# A minibinder for a DUF4375 domain-containing protein from Eubacteriales

Target sequence: MKVKSIIKKGIEVSNDDFYLIEPELFLELNNVKDKPDFVTVFIELSSWKGTSLRSGVWTYYEATHKDQVEAVIKYLQKYSLGEEICRMYSLGNHDYCDEKYQDVFEYPKEWIKESEIIDKWIFENEENIIAYMQEIVRKNRVYFEQLFQD

Starting binder: MSVRRQLKIALRALDVHELMVEGLELRGVDVEDHRRFLRDIRDFHRYVAENIKEMSPEEREEKISRLFELAEELKRLIDEHFN

Here is the predicted structure of the unmutated complex.
Amino acid sequence: MKVKSIIKKGIEVSNDDFYLIEPELFLELNNVKDKPDFVTVFIELSSWKGTSLRSGVWTYYEATHKDQVEAVIKYLQKYSLGEEICRMYSLGNHDYCDEKYQDVFEYPKEWIKESEIIDKWIFENEENIIAYMQEIVRKNRVYFEQLFQD
Amino acid sequence: MSVRRQLKIALRALDVHELMVEGLELRGVDVEDHRRFLRDIRDFHRYVAENIKEMSPEEREEKISRLFELAEELKRLIDEHFN
């Protein structure tokens, strides 16, 4: 199966080559029902990185439910491998739905500066994000192999 | 929900759809139609974002609703490659 082949490639390729697999795996995982937390984290990290590189990470945080952002943070805190990613991802975690910011023309200058820091870090550290996402697949290989058998 | 946030939700969806289109391309799908449609939706988003302050509340609702309809249509085009 081409999906099984994608999972096997995603486990076996070097960290430097996983970027060729990520979009294809992202495509498949978005259609999964009842996602476990590590699938959700994979999807959200891919979206966070992808939005940063296209529209700026500000768009990601303003558009993503706070509960979802906090769930990703909770997952990232579980492992030291994700410490730097967790720190950068957490830096943009604000209450964009807070009533005092509704219809405000600008958010606090600090939030804007934080988004610029995150965007620069993502651009400079994409390979580290990709390596973490590949580790999610490797660590959960049994799930991914079983998911795509049918 | 504020108009600004609705425009950002749409923009995030377009960015996510572009990731999915990249996935289709790596699979060997011809994505010319997807990329053209995505480009057209991004142009429309930009038009709405640049003119939103000059629109009536009714016109804002119409344009934003249309934007989400177009994003959904692109998603259906992407989904045609799934069972």
């Amino acid at each position: 199966m081409k999906v099984k082949s994608i999972i096997k490639k995603g486990i076996e390729v070097s960290n430097d080559d996983f970027y060729l697999i990520e979009p294809e795996l992202f495509l498949e995982l978005n259609n999964v029902k009842d996602k476990p937390d590590f699938v959700t984290v994979f999807i959200e990290l891919s979206s966070w990185k992808g939005t940063s590189l296209r529209s700026g990470v500000w768009t990601y945080y303003e558009a993503t439910h706070k509960d979802q952002v906090e769930a990703v943070i909770k997952y990232l805190q579980k492992y030291s491998l994700g410490e730097e990613i967790c720190r950068m991802y957490s830096l943009g975690n604000h209450d964009y739905c807070d009533e005092k910011y509704q219809d405000v023309f600008e958010y606090p200058k600090e939030w804007i500066k934080e988004s610029e820091i995150i965007d620069k870090w993502i651009f400079e550290n994409e390979e580290n994000i990709i390596a973490y996402m590949q580790e999610i697949v490797r660590k959960n290989r049994v799930y991914f192999e079983q998911l795509f058998q049918d | 929900m504020s108009v600004r946030r609705q425009l950002k939700i749409a923009l995030r969806a377009l960015d996510v759809h572009e990731l999915m289109v990249e996935g289709l391309e790596l699979r060997g799908v011809d994505v010319e139609d997807h990329r053209r449609f995505l480009r057209d939706i991004r142009d429309f988003h930009r038009y709405v974002a640049e003119n939103i302050k000059e629109m009536s509340p009714e016109e804002r609702e119409e344009k934003i609703s249309r934007l989400f309809e177009l994003a959904e249509e692109l998603k259906r085009l992407i989904d045609e490659h799934f069972n």

All structures and binding effects described here come from computation, not experiment.

## 1. L11E + L19T + F68Y

The mutant L11E + L19T + F68Y is predicted to strengthen binding and becomes the running best. On the binder's first helix, Glu11 lies against target Ser55 and Thr59 as leucine did, and adds a hydrogen bond to Thr59. Binder Thr19 keeps target Phe26, trades Ser46 for Pro23 and hydrogen-bonds to Arg54. Position 68, on the third helix, makes no lasting contact either way. Polar side chains seem to suit this partly polar surface, though no single change can be credited.

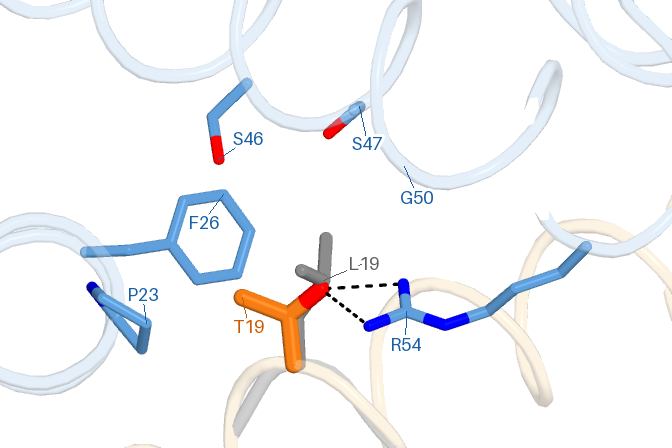
L19T beside target Pro23, Phe26 and Arg54, with the old side chain gray, the new one orange and target residues blue. Each close-up shows one of several predicted models, with close polar atoms joined by dashes; the text goes by what most predictions agree on, which may be fewer bonds.

## 2. E18Q + R27L + K75Q

A large predicted loss follows from E18Q + R27L + K75Q. Binder Gln18 still touches target Arg54 but has no charge for a salt bridge. Binder Leu27 gives up arginine's salt bridges to target Glu24 and Glu28 and rests on Leu20, while binder Gln75 only grazes the target. Lost charge pairing may contribute, but the cause is not isolated.

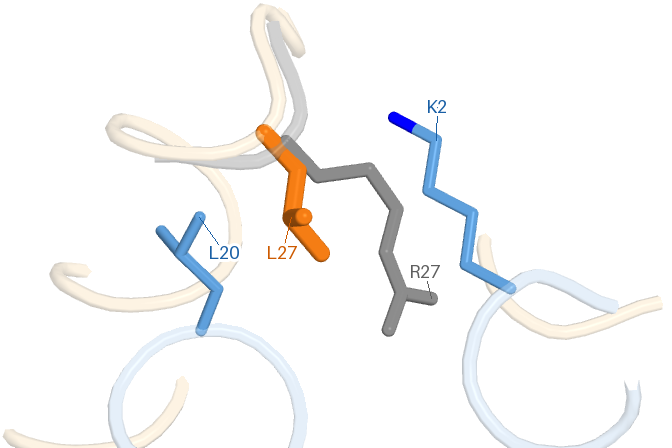
R27L near target Lys2 and Leu20, with the old binder laid onto the new pose.

## 3. I9F + E11L + E18F

With I9F + E11L + E18F, predicted binding is greatly reduced. The binder cannot be placed reliably, so its new contacts are unknown. The changes remove the groups that bonded to target Thr59 and Arg54, and put a ring where binder Ile9 met target Ala63. Either lost polar bonds or crowding could be responsible.

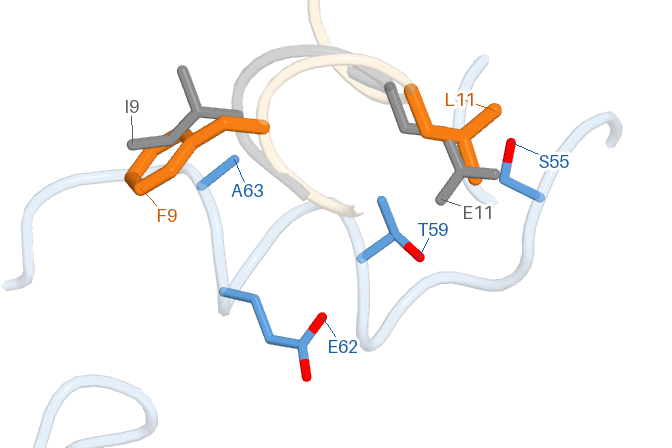
E11L and I9F near target Ser55, Thr59, Glu62 and Ala63.

## 4. V16D + M20Q + F82L

V16D + M20Q + F82L brings a predicted gain and becomes the running best. Binder Asp16 retains valine's contact with target Phe26 and adds a hydrogen bond to Ser47. Binder Gln20 stays on target Phe26 and Leu27 but leaves Asn30, and binder Leu82 still meets target Leu27. Lys75 and Asp79, on the binder's third helix, now hydrogen-bond to target Asn31. The benefit plausibly comes from adding polar bonds while keeping most nonpolar contact.

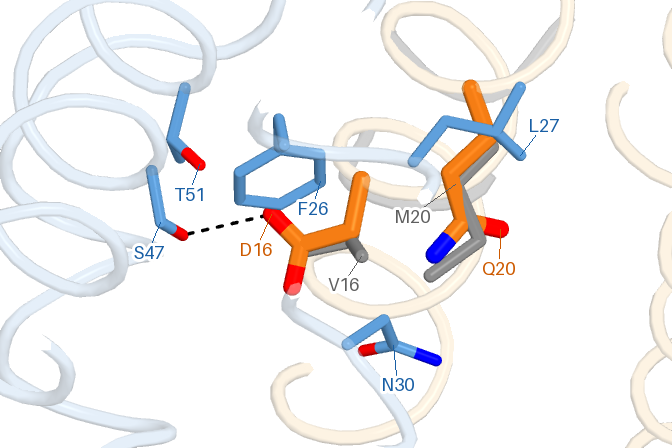
M20Q and V16D near target Phe26, Leu27, Asn30 and Ser47.

## 5. S2Q + K8Y + R12Q

The combination S2Q + K8Y + R12Q is predicted to destabilize the complex severely, and no dependable pose emerges. In the running best, binder Lys8 hydrogen-bonds to target Thr59 and lies along Glu62. Binder Arg12 forms a salt bridge with target Glu44, hydrogen-bonds to Ser47 and Thr64, and covers Tyr60 and Ala63. Removing both positive charges beside an acidic surface probably matters more than replacing binder Ser2, which only brushes target Gln102.

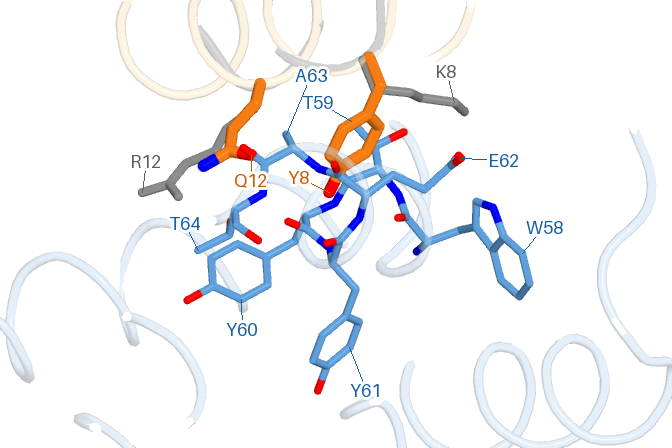
R12Q and K8Y near target Thr59, Tyr60, Glu62 and Thr64, with the mutant laid onto the earlier pose.

## 6. R5T + E18W + G23K

R5T + E18W + G23K is predicted to be strongly deleterious. Binder Thr5 leaves target Cys97 and hydrogen-bonds to Glu62 and Gln102, while binder Trp18 touches target Arg54 without the salt bridge. Binder Lys23 pairs with target Glu22 but also approaches the like charge of Lys49. The binder shifts, and its Glu11 loses contact with target Ser55 and Thr59. The new bonds apparently cannot compensate for this displacement.

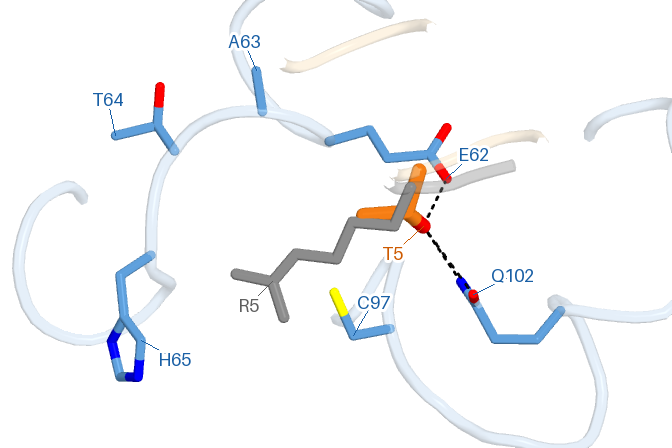
R5T near target Glu62, Cys97 and Gln102.

## 7. R12K + E18Q + K75Q

R12K + E18Q + K75Q is predicted to be roughly neutral, and the running best stands. Binder Lys12 stays against target Tyr60 and Ala63 but lacks arginine's polar bonds. The salt bridge from binder position 18 to target Arg54 disappears, as do the hydrogen bonds to Asn31, so these look dispensable here. Binder Arg42 also no longer sits near target Arg54, and relief of that repulsion may offset some cost.

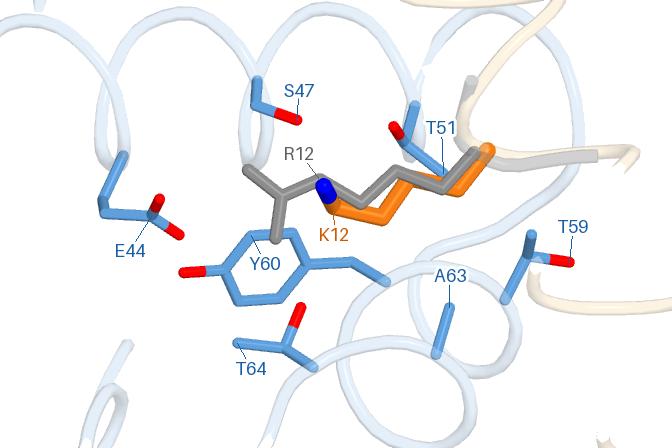
R12K near target Glu44, Ser47, Tyr60 and Ala63.

## 8. D16Q + Q20F + L26K

Predicted binding is sharply reduced by D16Q + Q20F + L26K. Binder Gln16 preserves the contacts with target Phe26 and Ser47, and binder Phe20 adds one with Asn30. Binder Lys26 keeps target Leu20 and Glu24 but loses Pro23. Farther away, binder Arg4 lets go of target Tyr107 and the Phe105 backbone, and binder Arg12 loses target Ser47. The modest local differences explain little, though the longer side chains may unsettle the whole helix.

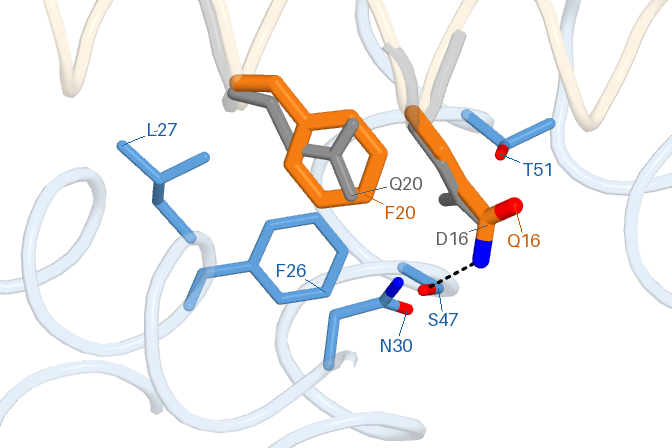
Q20F and D16Q near target Phe26, Leu27, Asn30 and Ser47.

## 9. D15Q + E18D + T19Y

The changes D15Q + E18D + T19Y give a large predicted loss. Binder Gln15 hydrogen-bonds to target Thr51 and Ser55, but the backbone bond to Arg54 is gone. The shorter Asp18 of the binder hardly reaches target Arg54, and its Tyr19 bonds to target Glu22 instead. The binder's own Glu22 also loses its salt bridge to that arginine. Dismantling the polar network around target Arg54 is the likely cost.

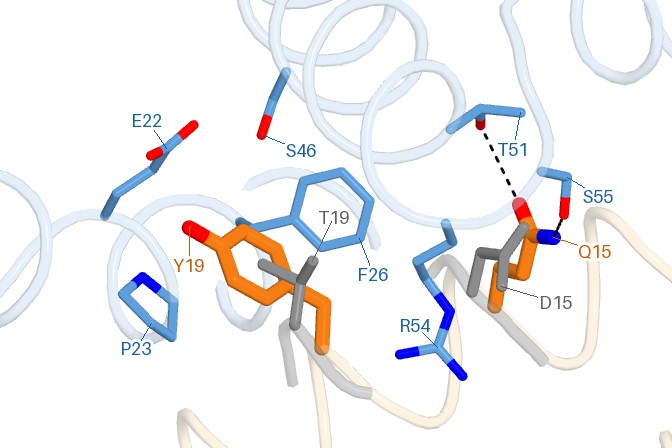
T19Y and D15Q near target Glu22, Phe26, Thr51 and Arg54.

## 10. R12T + T19H + G23T

R12T + T19H + G23T is predicted to weaken binding greatly. Binder Thr12 touches target Thr59 and Ala63 but is too short for arginine's polar bonds. Binder His19 keeps target Pro23 and Phe26 without bonding to Arg54. Binder Thr23 fills space against target Pro23, Glu24 and Leu27, while binder Leu26 loses Pro23 and Glu24. Glycine may be what lets these helices approach closely.

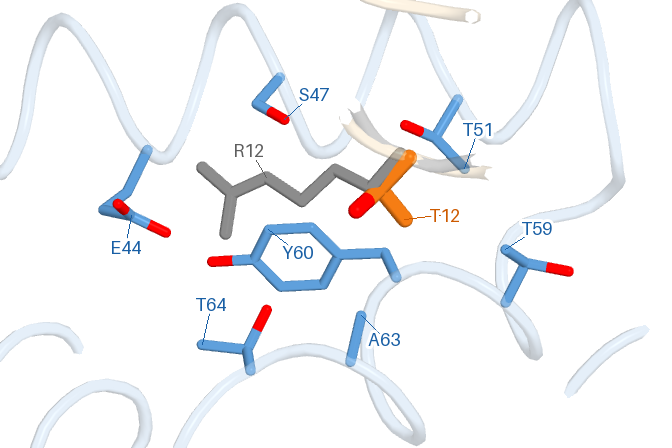
R12T near target Glu44, Ser47, Thr59 and Ala63.

## 11. D15E + E18K + L26A

For D15E + E18K + L26A, the predicted loss is large. Binder Glu15 gains a salt bridge to target Arg54 but forfeits aspartate's hydrogen bonds and its contact with Thr51. Binder Lys18 sets a positive charge beside the same arginine, and binder Ala26 scarcely reaches target Leu20 and Glu24. Repulsion and thinner packing probably outweigh the new ion pair.

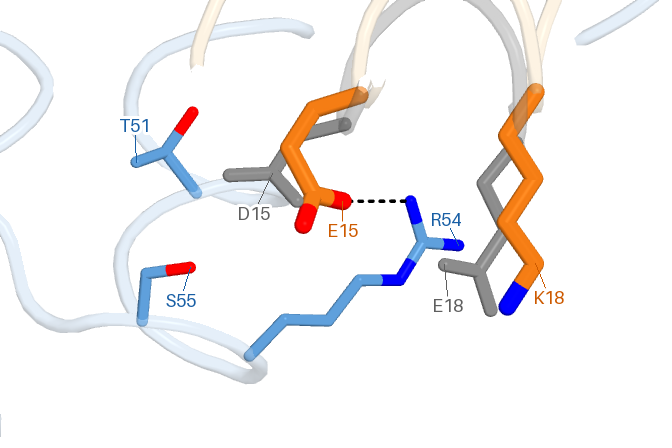
D15E and E18K near target Thr51, Arg54 and Ser55.

## 12. R12M + D16N + D79K

The mutant R12M + D16N + D79K is predicted to weaken binding. Binder Met12 covers target Tyr60 and Ala63 without polar bonds, and binder Asn16 keeps target Phe26 and the hydrogen bond to Ser47. Binder Lys79 loses aspartate's bond to target Asn31. Lysine at position 12 made the same contacts as methionine in a neutral mutant, which hints that the charge matters, although the accompanying changes differ.

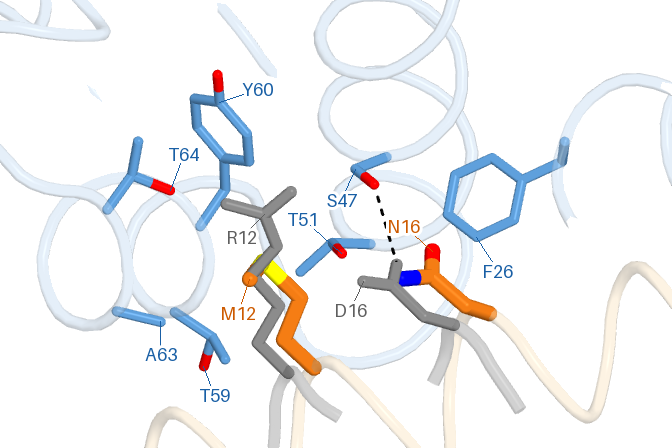
R12M and D16N near target Phe26, Ser47, Tyr60 and Ala63.

## 13. R5Y + R12Q + R27L

R5Y + R12Q + R27L is predicted to destabilize the complex markedly, leaving the binder's placement uncertain. The replaced arginines had touched target Cys97, Glu44, and Glu24 and Glu28, respectively. Stripping this much positive charge plausibly weakens attraction to an acidic target.

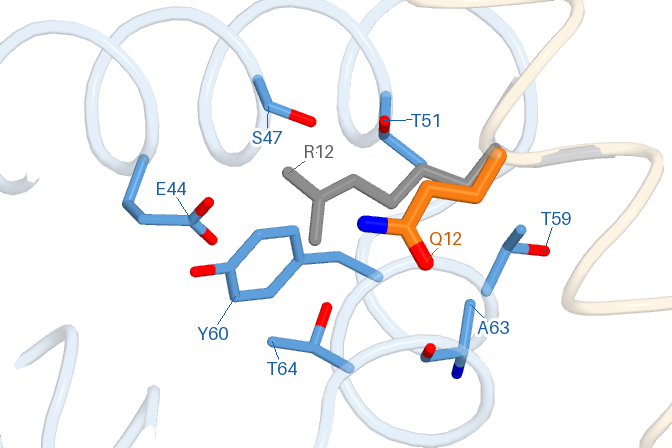
R12Q near target Glu44, Ser47 and Thr64, with the mutant laid onto the earlier pose.

## 14. R12K + R27L + R42K

Predicted binding is essentially unchanged with R12K + R27L + R42K, which is not carried forward. Binder Lys12 again rests on target Tyr60 and Ala63. Binder Leu27 exchanges salt bridges for contact with target Ile6 and Glu24, and Lys42, on the binder's second helix, stays clear of target Arg54. Every change in mutant 2 has now appeared in a neutral mutant, so that earlier loss seems to depend on the combination or the background.

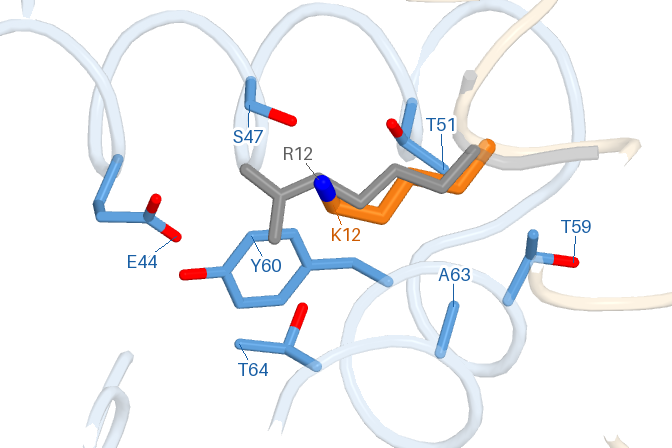
R12K near target Glu44, Tyr60, Ala63 and Thr64.

## 15. R12L + E18Q + R27E

R12L + E18Q + R27E is predicted to be highly deleterious, and no reliable pose is found. E18Q was tolerated in mutant 7, so suspicion falls on the other changes. Binder Leu12 offers target Glu44 no countercharge, and in the old pose binder Glu27 would face the like charges of target Glu24 and Glu28.

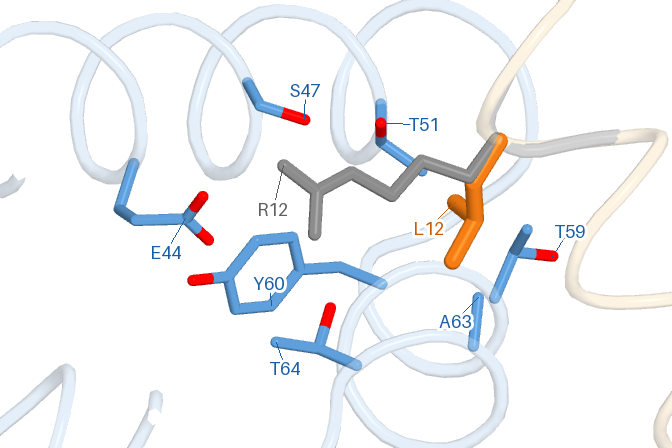
R12L near target Glu44, Tyr60 and Ala63, with the mutant laid onto the earlier pose.

## 16. K8H + D15E + I78A

A large predicted loss accompanies K8H + D15E + I78A, and the docking arrangement is unresolved. Histidine at binder position 8, shorter than lysine and mostly uncharged, may serve target Thr59 and Glu62 poorly. Binder Glu15 may overshoot the spot aspartate occupies beside target Arg54 and Ser55. Binder Ile78 only skims target Leu27, though shrinking it could affect the binder's own fold.

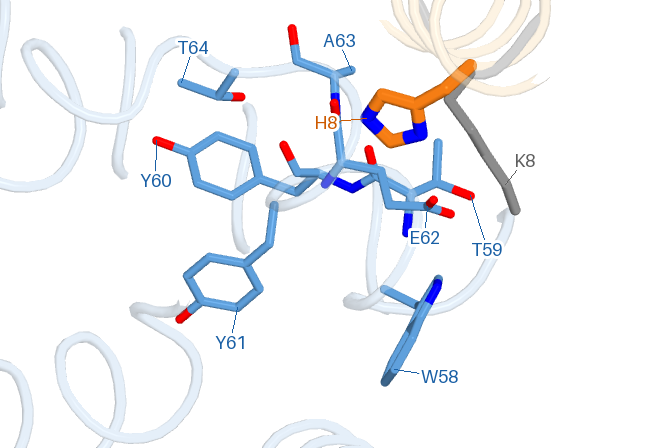
K8H near target Thr59 and Glu62, with the mutant laid onto the earlier pose.

## 17. D16G + E22Y + G23S

With D16G + E22Y + G23S, predicted binding is reduced. Binder Gly16 loses the bond to target Ser47 and most contact with Phe26. Binder Tyr22 leans on target Pro23 instead of pairing with Arg54. Binder Ser23 hydrogen-bonds to the backbone of target Pro23, but binder Leu26 loses Pro23 and Glu24, as it did with threonine at 23. That recurrence suggests there is little room here.

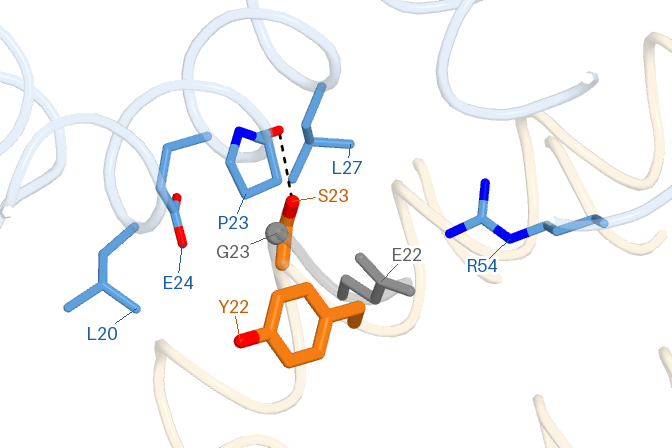
G23S and E22Y near target Pro23, Glu24, Leu27 and Arg54.

## 18. R5L + R12Y + Q20L

R5L + R12Y + Q20L is predicted to weaken binding substantially. Binder Leu5 touches target Glu62 and Cys97, and binder Leu20 touches target Phe26, Leu27 and Asn30. Binder Tyr12 spreads across target Ser47, Thr51, Tyr60 and Ala63 but makes none of arginine's polar bonds. Broader packing appears to be a poor substitute for positive charge.

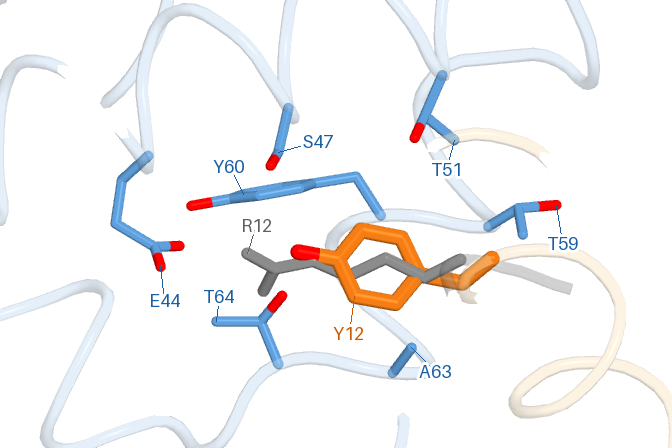
R12Y near target Ser47, Thr51, Tyr60 and Ala63.

## The resulting design

The best design is mutant 4, carrying L11E + V16D + L19T + M20Q + F68Y + F82L. Its interface is modelled with confidence, and its predicted binding is greatly improved over the start.

Final binder: MSVRRQLKIAERALDDHETQVEGLELRGVDVEDHRRFLRDIRDFHRYVAENIKEMSPEEREEKISRLYELAEELKRLIDEHLN

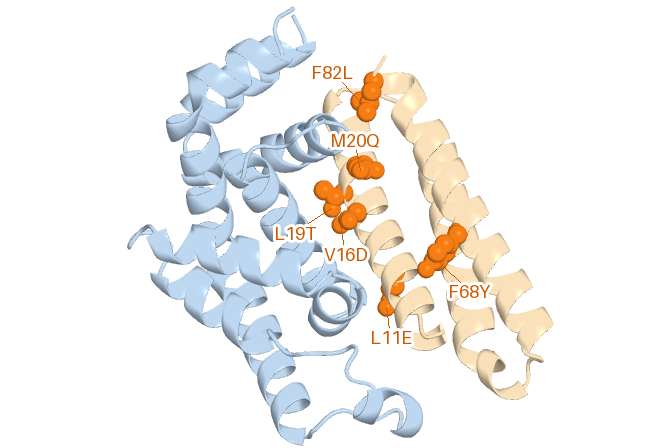
The final complex, with the target pale blue, the binder pale orange and side chains that differ from the start as orange spheres.

## What the target wants

The predictions favor an interface carried by the binder's first helix, although changes always came in groups and individual preferences are inferred. At one end, long positive side chains suit the target: Arg4 and Lys8 by its Glu62, and Arg12 by its Glu44. Lysine is tolerated at position 12, whereas every mutant with an uncharged residue there gives a predicted loss.

In the middle, acidic or small polar side chains are favored. The binder's Glu11 bonds to target Thr59, its Asp16 to Ser47, and its Asp15, Thr19 and Glu22 to Arg54. Position 18 accepts glutamate or, in some settings, glutamine. Farther along, binder Gln20, Leu24, Leu26 and Leu82 cover the target's Leu20, Pro23, Phe26 and Leu27, with glycine preferred at binder position 23. Binder Arg27 and the bonds to target Asn31 appear more negotiable.

The predictions argue against lengthening binder Asp15, placing rings at positions 8, 18 or 19, and bringing like charges toward target Arg54, Glu24 or Glu28. Extra nonpolar contact is not expected to repay the loss of the central polar network.